# Fitting a minibinder to a phage tail assembly chaperone

The surface covered by the binder on this phage tail assembly chaperone, from Bacillota, consisted of strands and a connecting loop beside a group of helices. The binder was a 67-residue miniprotein that presented two helices and the loop between them.

Target: MSDLNKEDVLAFEGDLLQGLLQAGEDAQSETVSITIQRKGKTYFAFRIRPLTEQEYNEAAEKATTYERNRQLGVRIPQSRDDALFRSLLIYKATVDEDRQKLWNNKAAWQHFNVLSGPDLIDRVLLPGEKLAVVGKIDELSGYGTDLEETAKNSSRPEDGQPSSTTSSSESA

Starting binder: MSLSREERRERIIKELLKEMLRSIKKITKFYGKLDGKNPRRKRVNENLMRKLIREVMKKAKEKMEAA

Co-folded model of the target and the binder:
Amino acid sequence: MSDLNKEDVLAFEGDLLQGLLQAGEDAQSETVSITIQRKGKTYFAFRIRPLTEQEYNEAAEKATTYERNRQLGVRIPQSRDDALFRSLLIYKATVDEDRQKLWNNKAAWQHFNVLSGPDLIDRVLLPGEKLAVVGKIDELSGYGTDLEETAKNSSRPEDGQPSSTTSSSESA
Amino acid sequence: MSLSREERRERIIKELLKEMLRSIKKITKFYGKLDGKNPRRKRVNENLMRKLIREVMKKAKEKMEAA
Repeated sequence: MSDLNKEDVLAFEGDLLQGLLQAGEDAQSETVSITIQRKGKTYFAFRIRPLTEQEYNEAAEKATTYERNRQLGVRIPQSRDDALFRSLLIYKATVDEDRQKLWNNKAAWQHFNVLSGPDLIDRVLLPGEKLAVVGKIDELSGYGTDLEETAKNSSRPEDGQPSSTTSSSESA
Repeated sequence: MSLSREERRERIIKELLKEMLRSIKKITKFYGKLDGKNPRRKRVNENLMRKLIREVMKKAKEKMEAA
């Protein structure tokens, strides 16, 4: 590489900023369409978007039951309602327009005698469908991405050898 | 014979430390079993676990200092 000069440094900073901004834009705008289909019958479709780490934490918090430790004045997790947790993830990841038409549809709430979008999801989707949608939400949200060897994955290996893995940053 | 003030303080601190360690063990066990070994969930669970462990340790320390 030739030596950097002042204008090369500014151009490099501009390229870095554009990459940063593009990554943020794509993370907010990427959607995937989910079609609910059973035995050849199509019922409806909806779009999902990536969730942030905060949104995952909010869903987990709402689905978790805590016991109080009186001696320490803290709460200790006791159990998580996984059906509710999955329904909360689906509810949060559904794009707003589709969420209002489907999960917040008051006529549907009345029909199924439910009081919330996550409860409607639990009544409408089969357990396996909920698991599949959550799997897509996780994938769209970047979980399972191997950052150390991303370029090597463009060459398809003949057998299923594991790619090299990155040591995750453990503490901050 | 009643315990001295310092002996009572030592007992309280020992019980708080024991309860802190028990709580951390419960938290670790809960999050360690959550979602099995699903790598997509592991990072979220670890973040939640670490945050809660820090809160437990902070509260225990505050209680020990107040003893």

All structures and outcomes here were computed, and none was confirmed by experiment. Each round made two mutations in the parent, the best design so far, so their individual effects could only be inferred.

## The target's strands and their surroundings

Round 1 put serine in place of the binder's Glu15 and alanine in place of Lys59, and was computed to be favorable. In helix 1, Ser15 hydrogen-bonded to the target's Gln71, which glutamate had only grazed. In helix 2, Ala59 gave up lysine's packing on the target's Val74, merely brushing it and Leu72. Short side chains may have suited this close approach. This design became the parent.

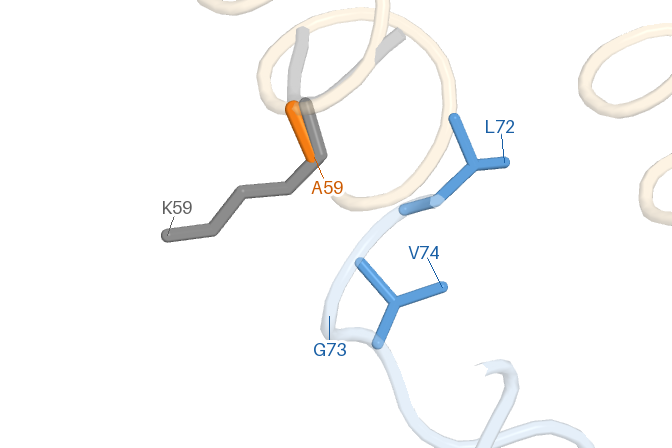
Alanine in place of Lys59 near target Leu72 and Val74, with the old side chain gray, the new one orange and target residues blue. In every panel, a dashed line is a polar contact in that particular model; a bond that most other predictions lack is treated as absent in the text.

Round 2 tried alanine in place of Phe30 and leucine in place of Arg40. The variant was far less likely to bind, by the model, and could not be placed reliably. Phe30, in helix 1, had lain across the target's Pro77, Gln78 and Ser79, while Arg40, in the loop, had paired with target Glu139 and rested on Tyr143. Either loss could have mattered.

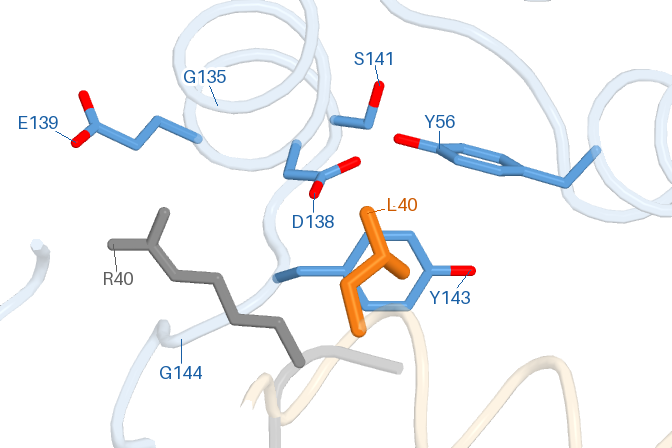
Leucine in place of Arg40, overlaid on the parent's pose near target Asp138, Glu139 and Tyr143.

Serine in place of Lys51 and tyrosine in place of Ala59, in round 3, were disfavored by the calculation. Ser51 lost a faint contact with the target's Glu61. Tyr59 packed on target Val74, but binder contacts with Pro77 and Tyr143 disappeared elsewhere, suggesting that the bulky ring may have shifted the fit.

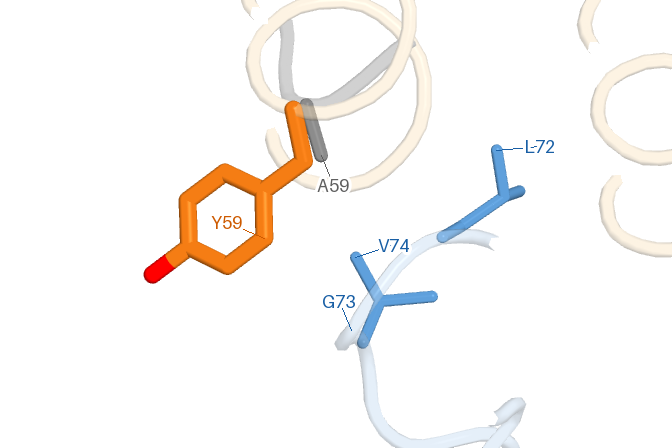
Tyrosine in place of Ala59, beside target Leu72, Gly73 and Val74.

In round 4, valine in place of Glu19 and glutamine in place of Phe30 were predicted to destabilize the complex severely. No trustworthy pose emerged. Glu19, in helix 1, had hydrogen-bonded to the target's Asn69 and leaned on Gln71 and Leu72. Valine's side chain could not form that bond, and glutamine lacked phenylalanine's flat, nonpolar face.

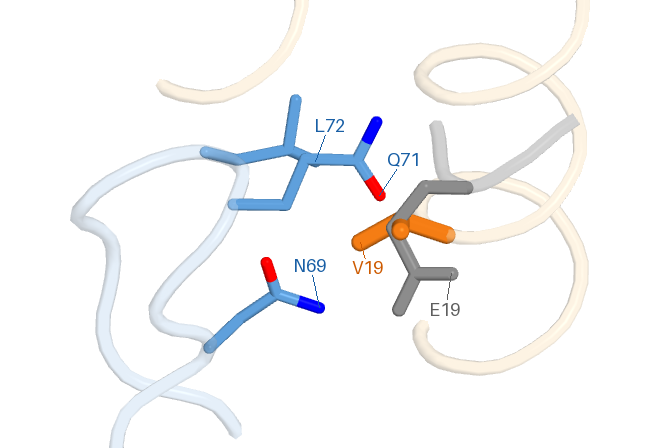
Valine in place of Glu19, overlaid on the parent's pose near target Asn69, Gln71 and Leu72.

Round 5, with leucine in place of Lys26 and tryptophan in place of Asp35, was predicted to bind more weakly. These helix 1 mutations removed salt bridges to the target's Glu67 and Arg80, respectively. Leu26 still packed on target Ile76, but Trp35 found no lasting partner, and the binder's Ile27 and Tyr31 slipped off Pro77.

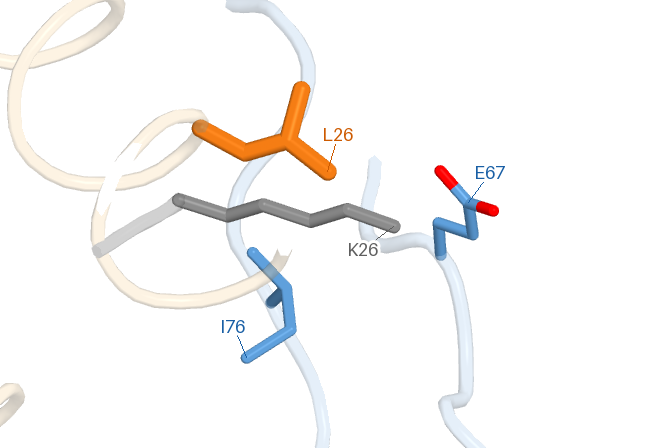
Leucine in place of Lys26, beside target Glu67 and Ile76.

Round 6 combined valine in place of Leu16 with glutamine in place of Phe30, and was computed to be highly unfavorable. The binder's position became uncertain. Leu16, in helix 1, had packed on the target's Gln71, but the recurrence of large losses with different accompanying mutations pointed toward Phe30.

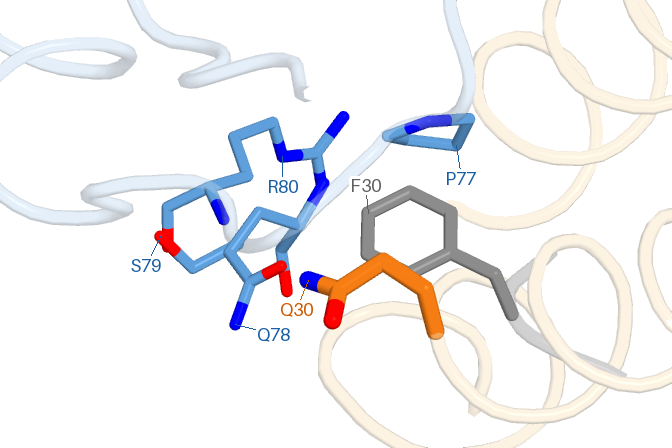
Glutamine in place of Phe30, near target Pro77, Gln78, Ser79 and Arg80.

Phenylalanine in place of Leu16 and glutamate in place of Ile27 made the round 7 design much less likely to bind, by the model. Again there was no dependable pose. Ile27, in helix 1, had covered the target's Ile76 and Pro77, where burying a charge would probably be costly. Crowding of target Gln71 by Phe16 was also possible.

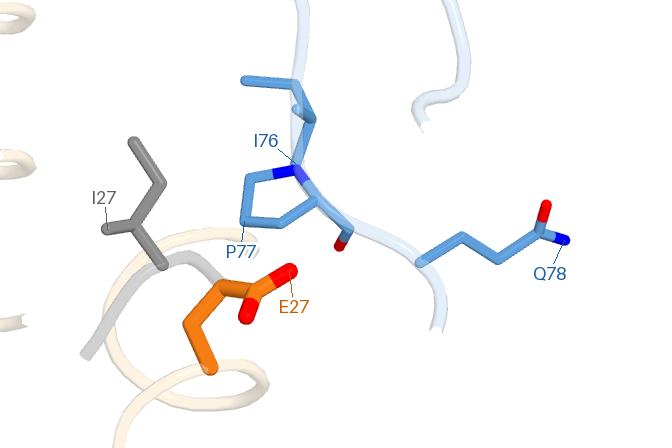
Glutamate in place of Ile27, overlaid on the parent's pose near target Ile76, Pro77 and Gln78.

Round 8 introduced alanine in place of Lys26 and serine in place of Asp35. Predicted binding was essentially unchanged, and the parent was kept. The salt bridges to the target's Glu67 and Arg80 vanished, while the binder's Lys37 gained one to Asp82. Both original bridges thus seemed dispensable, so round 5 may have suffered from its larger, greasier replacements.

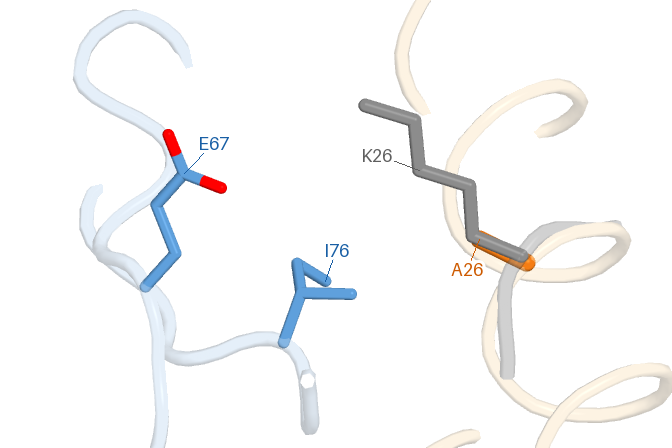
Alanine in place of Lys26, beside target Glu67 and Ile76.

## The target's helices and the neighboring strands

The calculation disfavored round 9, which had leucine in place of Tyr31 and lysine in place of Arg41. In the binder's loop, Lys41 preserved the salt bridge to the target's Asp138. In helix 1, however, Leu31 lost the ring's contact with target Pro77. Aromatic rings stack well on proline, making this the likelier cause.

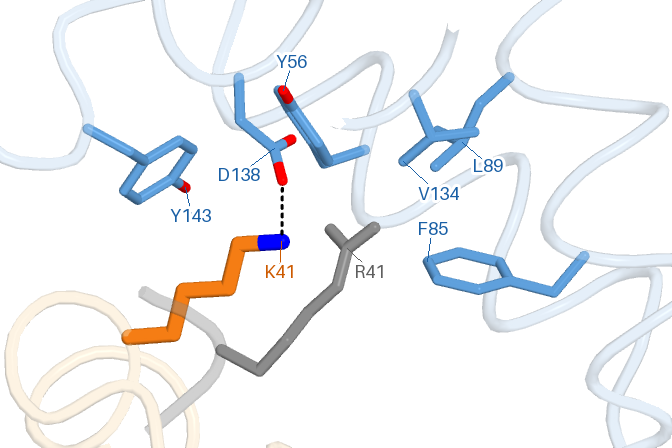
Lysine in place of Arg41, near target Tyr56, Phe85, Asp138 and Tyr143.

Histidine in place of Lys26 and threonine in place of Lys63, in round 10, were predicted to destabilize the complex. His26 traded the bridge to the target's Glu67 for a hydrogen bond to the Pro77 backbone. Thr63, late in helix 2, no longer reached target Gln71 and Leu72. Since round 8 had tolerated losing the bridge, the missing packing was a plausible explanation.

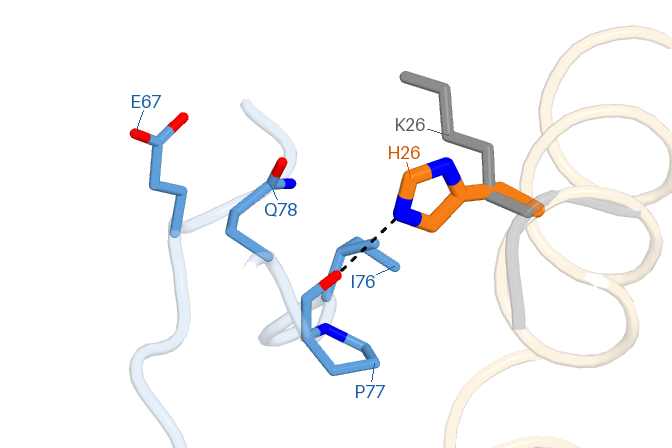
Histidine in place of Lys26, near target Glu67, Ile76 and Pro77.

Round 11 placed threonine in place of Arg43 and tyrosine in place of Leu52, both in helix 2, and was predicted to bind more tightly. Thr43 hydrogen-bonded to the target's Tyr143, whereas arginine had lacked a steady partner. Tyr52 kept leucine's packing on target Pro77, added packing on Tyr66, and hydrogen-bonded to Glu61 and Tyr66. A ring with a polar tip apparently suited this mixed surface. Both mutations were carried forward.

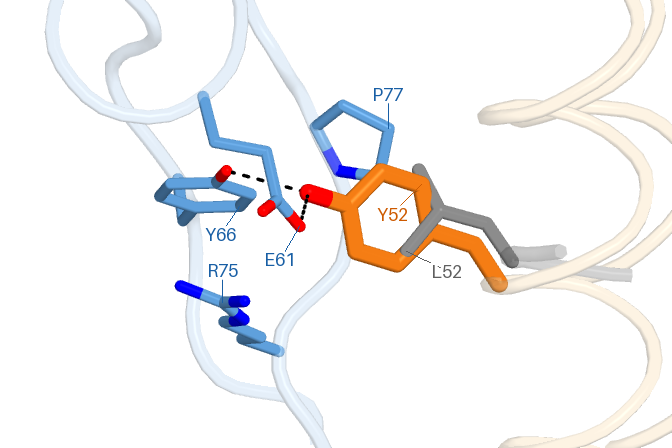
Tyrosine in place of Leu52, among target Glu61, Tyr66, Arg75 and Pro77.

With arginine in place of Met20 and tyrosine in place of Arg41, round 12 was favored by the calculation and supplied the next parent. Arg20, in helix 1, only skimmed the target's Leu72, as methionine had. Tyr41 retained packing on target Tyr56, Asp138 and Tyr143, added Phe85, and replaced the Asp138 salt bridge with a hydrogen bond. The binder's Arg40 took over that bridge. Fuller packing in this aromatic pocket probably explained the gain.

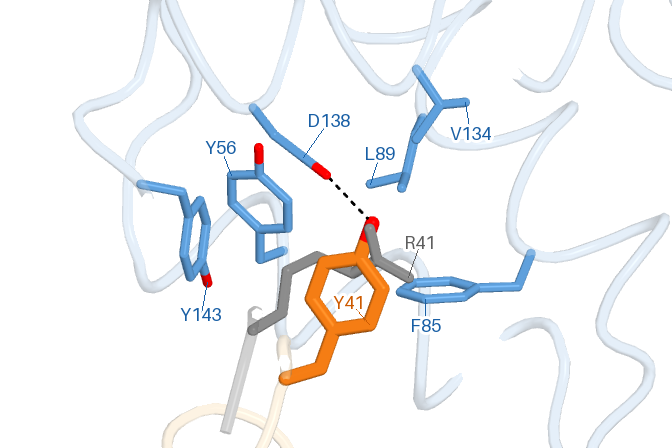
Tyrosine in place of Arg41, among target Tyr56, Phe85, Asp138 and Tyr143.

## The target's Leu72 loop and Glu61 patch

Round 13 used aspartate in place of Glu19 and serine in place of Ala59. The computed effect was neutral, and the parent stayed. The shorter Asp19 moved its hydrogen bond from the target's Asn69 to Gln71, while Ser59 exchanged packing on Leu72 for a bond to its backbone. These trades appeared to balance.

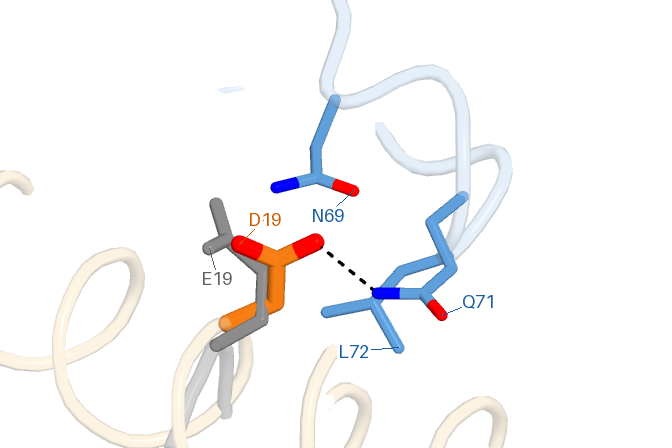
Aspartate in place of Glu19, near target Asn69, Gln71 and Leu72.

In round 14, tryptophan in place of Leu48 and valine in place of Glu55, both in helix 2, were strongly disfavored by the calculation. Leu48 had fitted against the target's Ala60 and Glu61. Trp48 lay on Asn57 and Glu61 instead, possibly displacing the binder's Asn47 and Lys51, which lost their bonds to those residues. Val55 touched target Val74 but forfeited a salt bridge to Arg75.

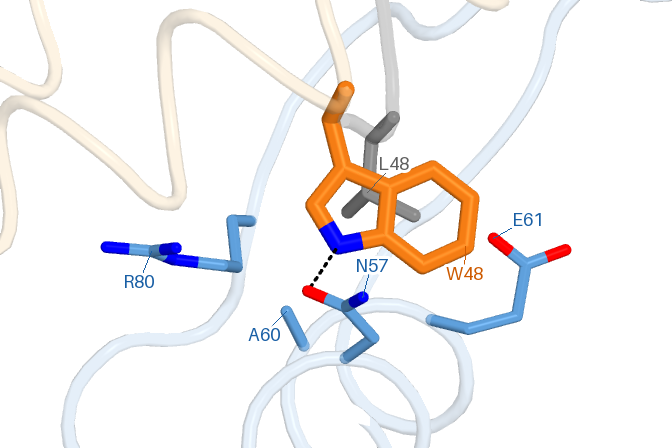
Tryptophan in place of Leu48, near target Asn57, Ala60 and Glu61.

Round 15 put glutamine in place of both Leu16 and Lys51, which was computed to be unfavorable. Gln16 made only glancing contact with the target's Gln71 and Leu72. Gln51 relieved a like-charge encounter with target Arg75 but reduced the Glu61 salt bridge to a hydrogen bond. The relief apparently did not repay the losses.

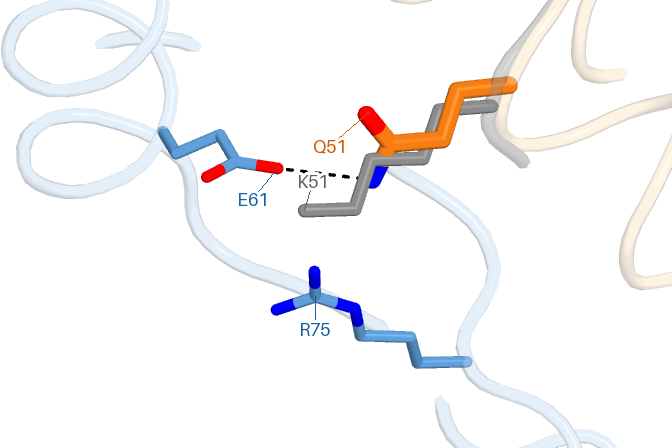
Glutamine in place of Lys51, near target Glu61 and Arg75.

Isoleucine in place of Phe30 and histidine in place of Tyr52, in round 16, were predicted to weaken binding greatly. Ile30 packed on the target's Pro77 and Gln78 but missed Ser79. His52 kept its contacts with target Tyr66 and Pro77 but lost the bond to Glu61, and the binder's Glu55 parted from Arg75. Both replacements may have lacked the necessary reach.

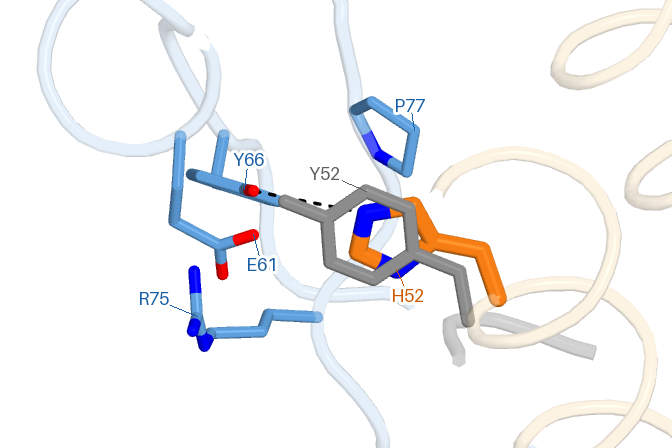
Histidine in place of Tyr52, near target Glu61, Tyr66, Arg75 and Pro77.

## What the target's surface wants

The best design came from round 12 and carried Ser15, Arg20, Tyr41, Thr43, Tyr52 and Ala59. By the model, it was far more likely to bind than the start, and its interface was predicted with confidence.

Final binder: MSLSREERRERIIKSLLKERLRSIKKITKFYGKLDGKNPRYKTVNENLMRKYIREVMKAAKEKMEAA

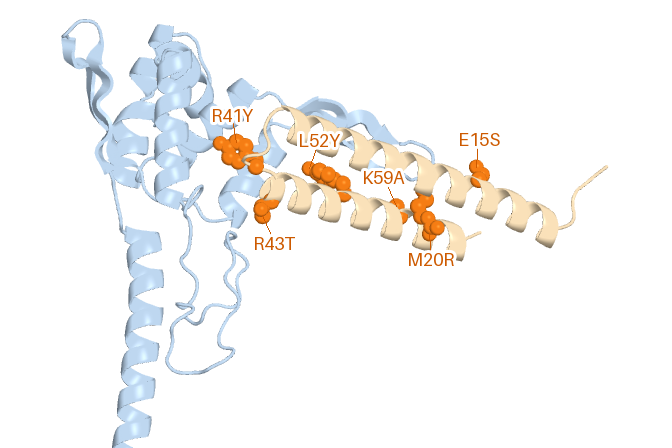
The whole final complex, with the target pale blue, the binder pale orange and side chains that differ from the start as orange spheres.

The predictions favored surrounding the target's Pro77 with the binder's Ile27, Phe30, Tyr31 and Tyr52. Every variant lacking Phe30 fared far worse in the calculation, although each carried a second mutation. Tyrosine appeared to suit binder positions 41 and 52, where it could both pack and hydrogen-bond to the target's Asp138 and Glu61, respectively.

Near the target's Gln71 and Leu72, the model favored small residues at binder positions 15 and 59, leucine at 16, an acid at 19 and a long side chain at 63. Beside the target's Glu61 and Arg75, it favored keeping the binder's Leu48, Lys51 and Glu55. The salt bridges from binder positions 26 and 35 seemed optional. The predictions argued against charge at 27, bulky rings at 48 or 59, and smaller replacements for the aromatic residues around Pro77.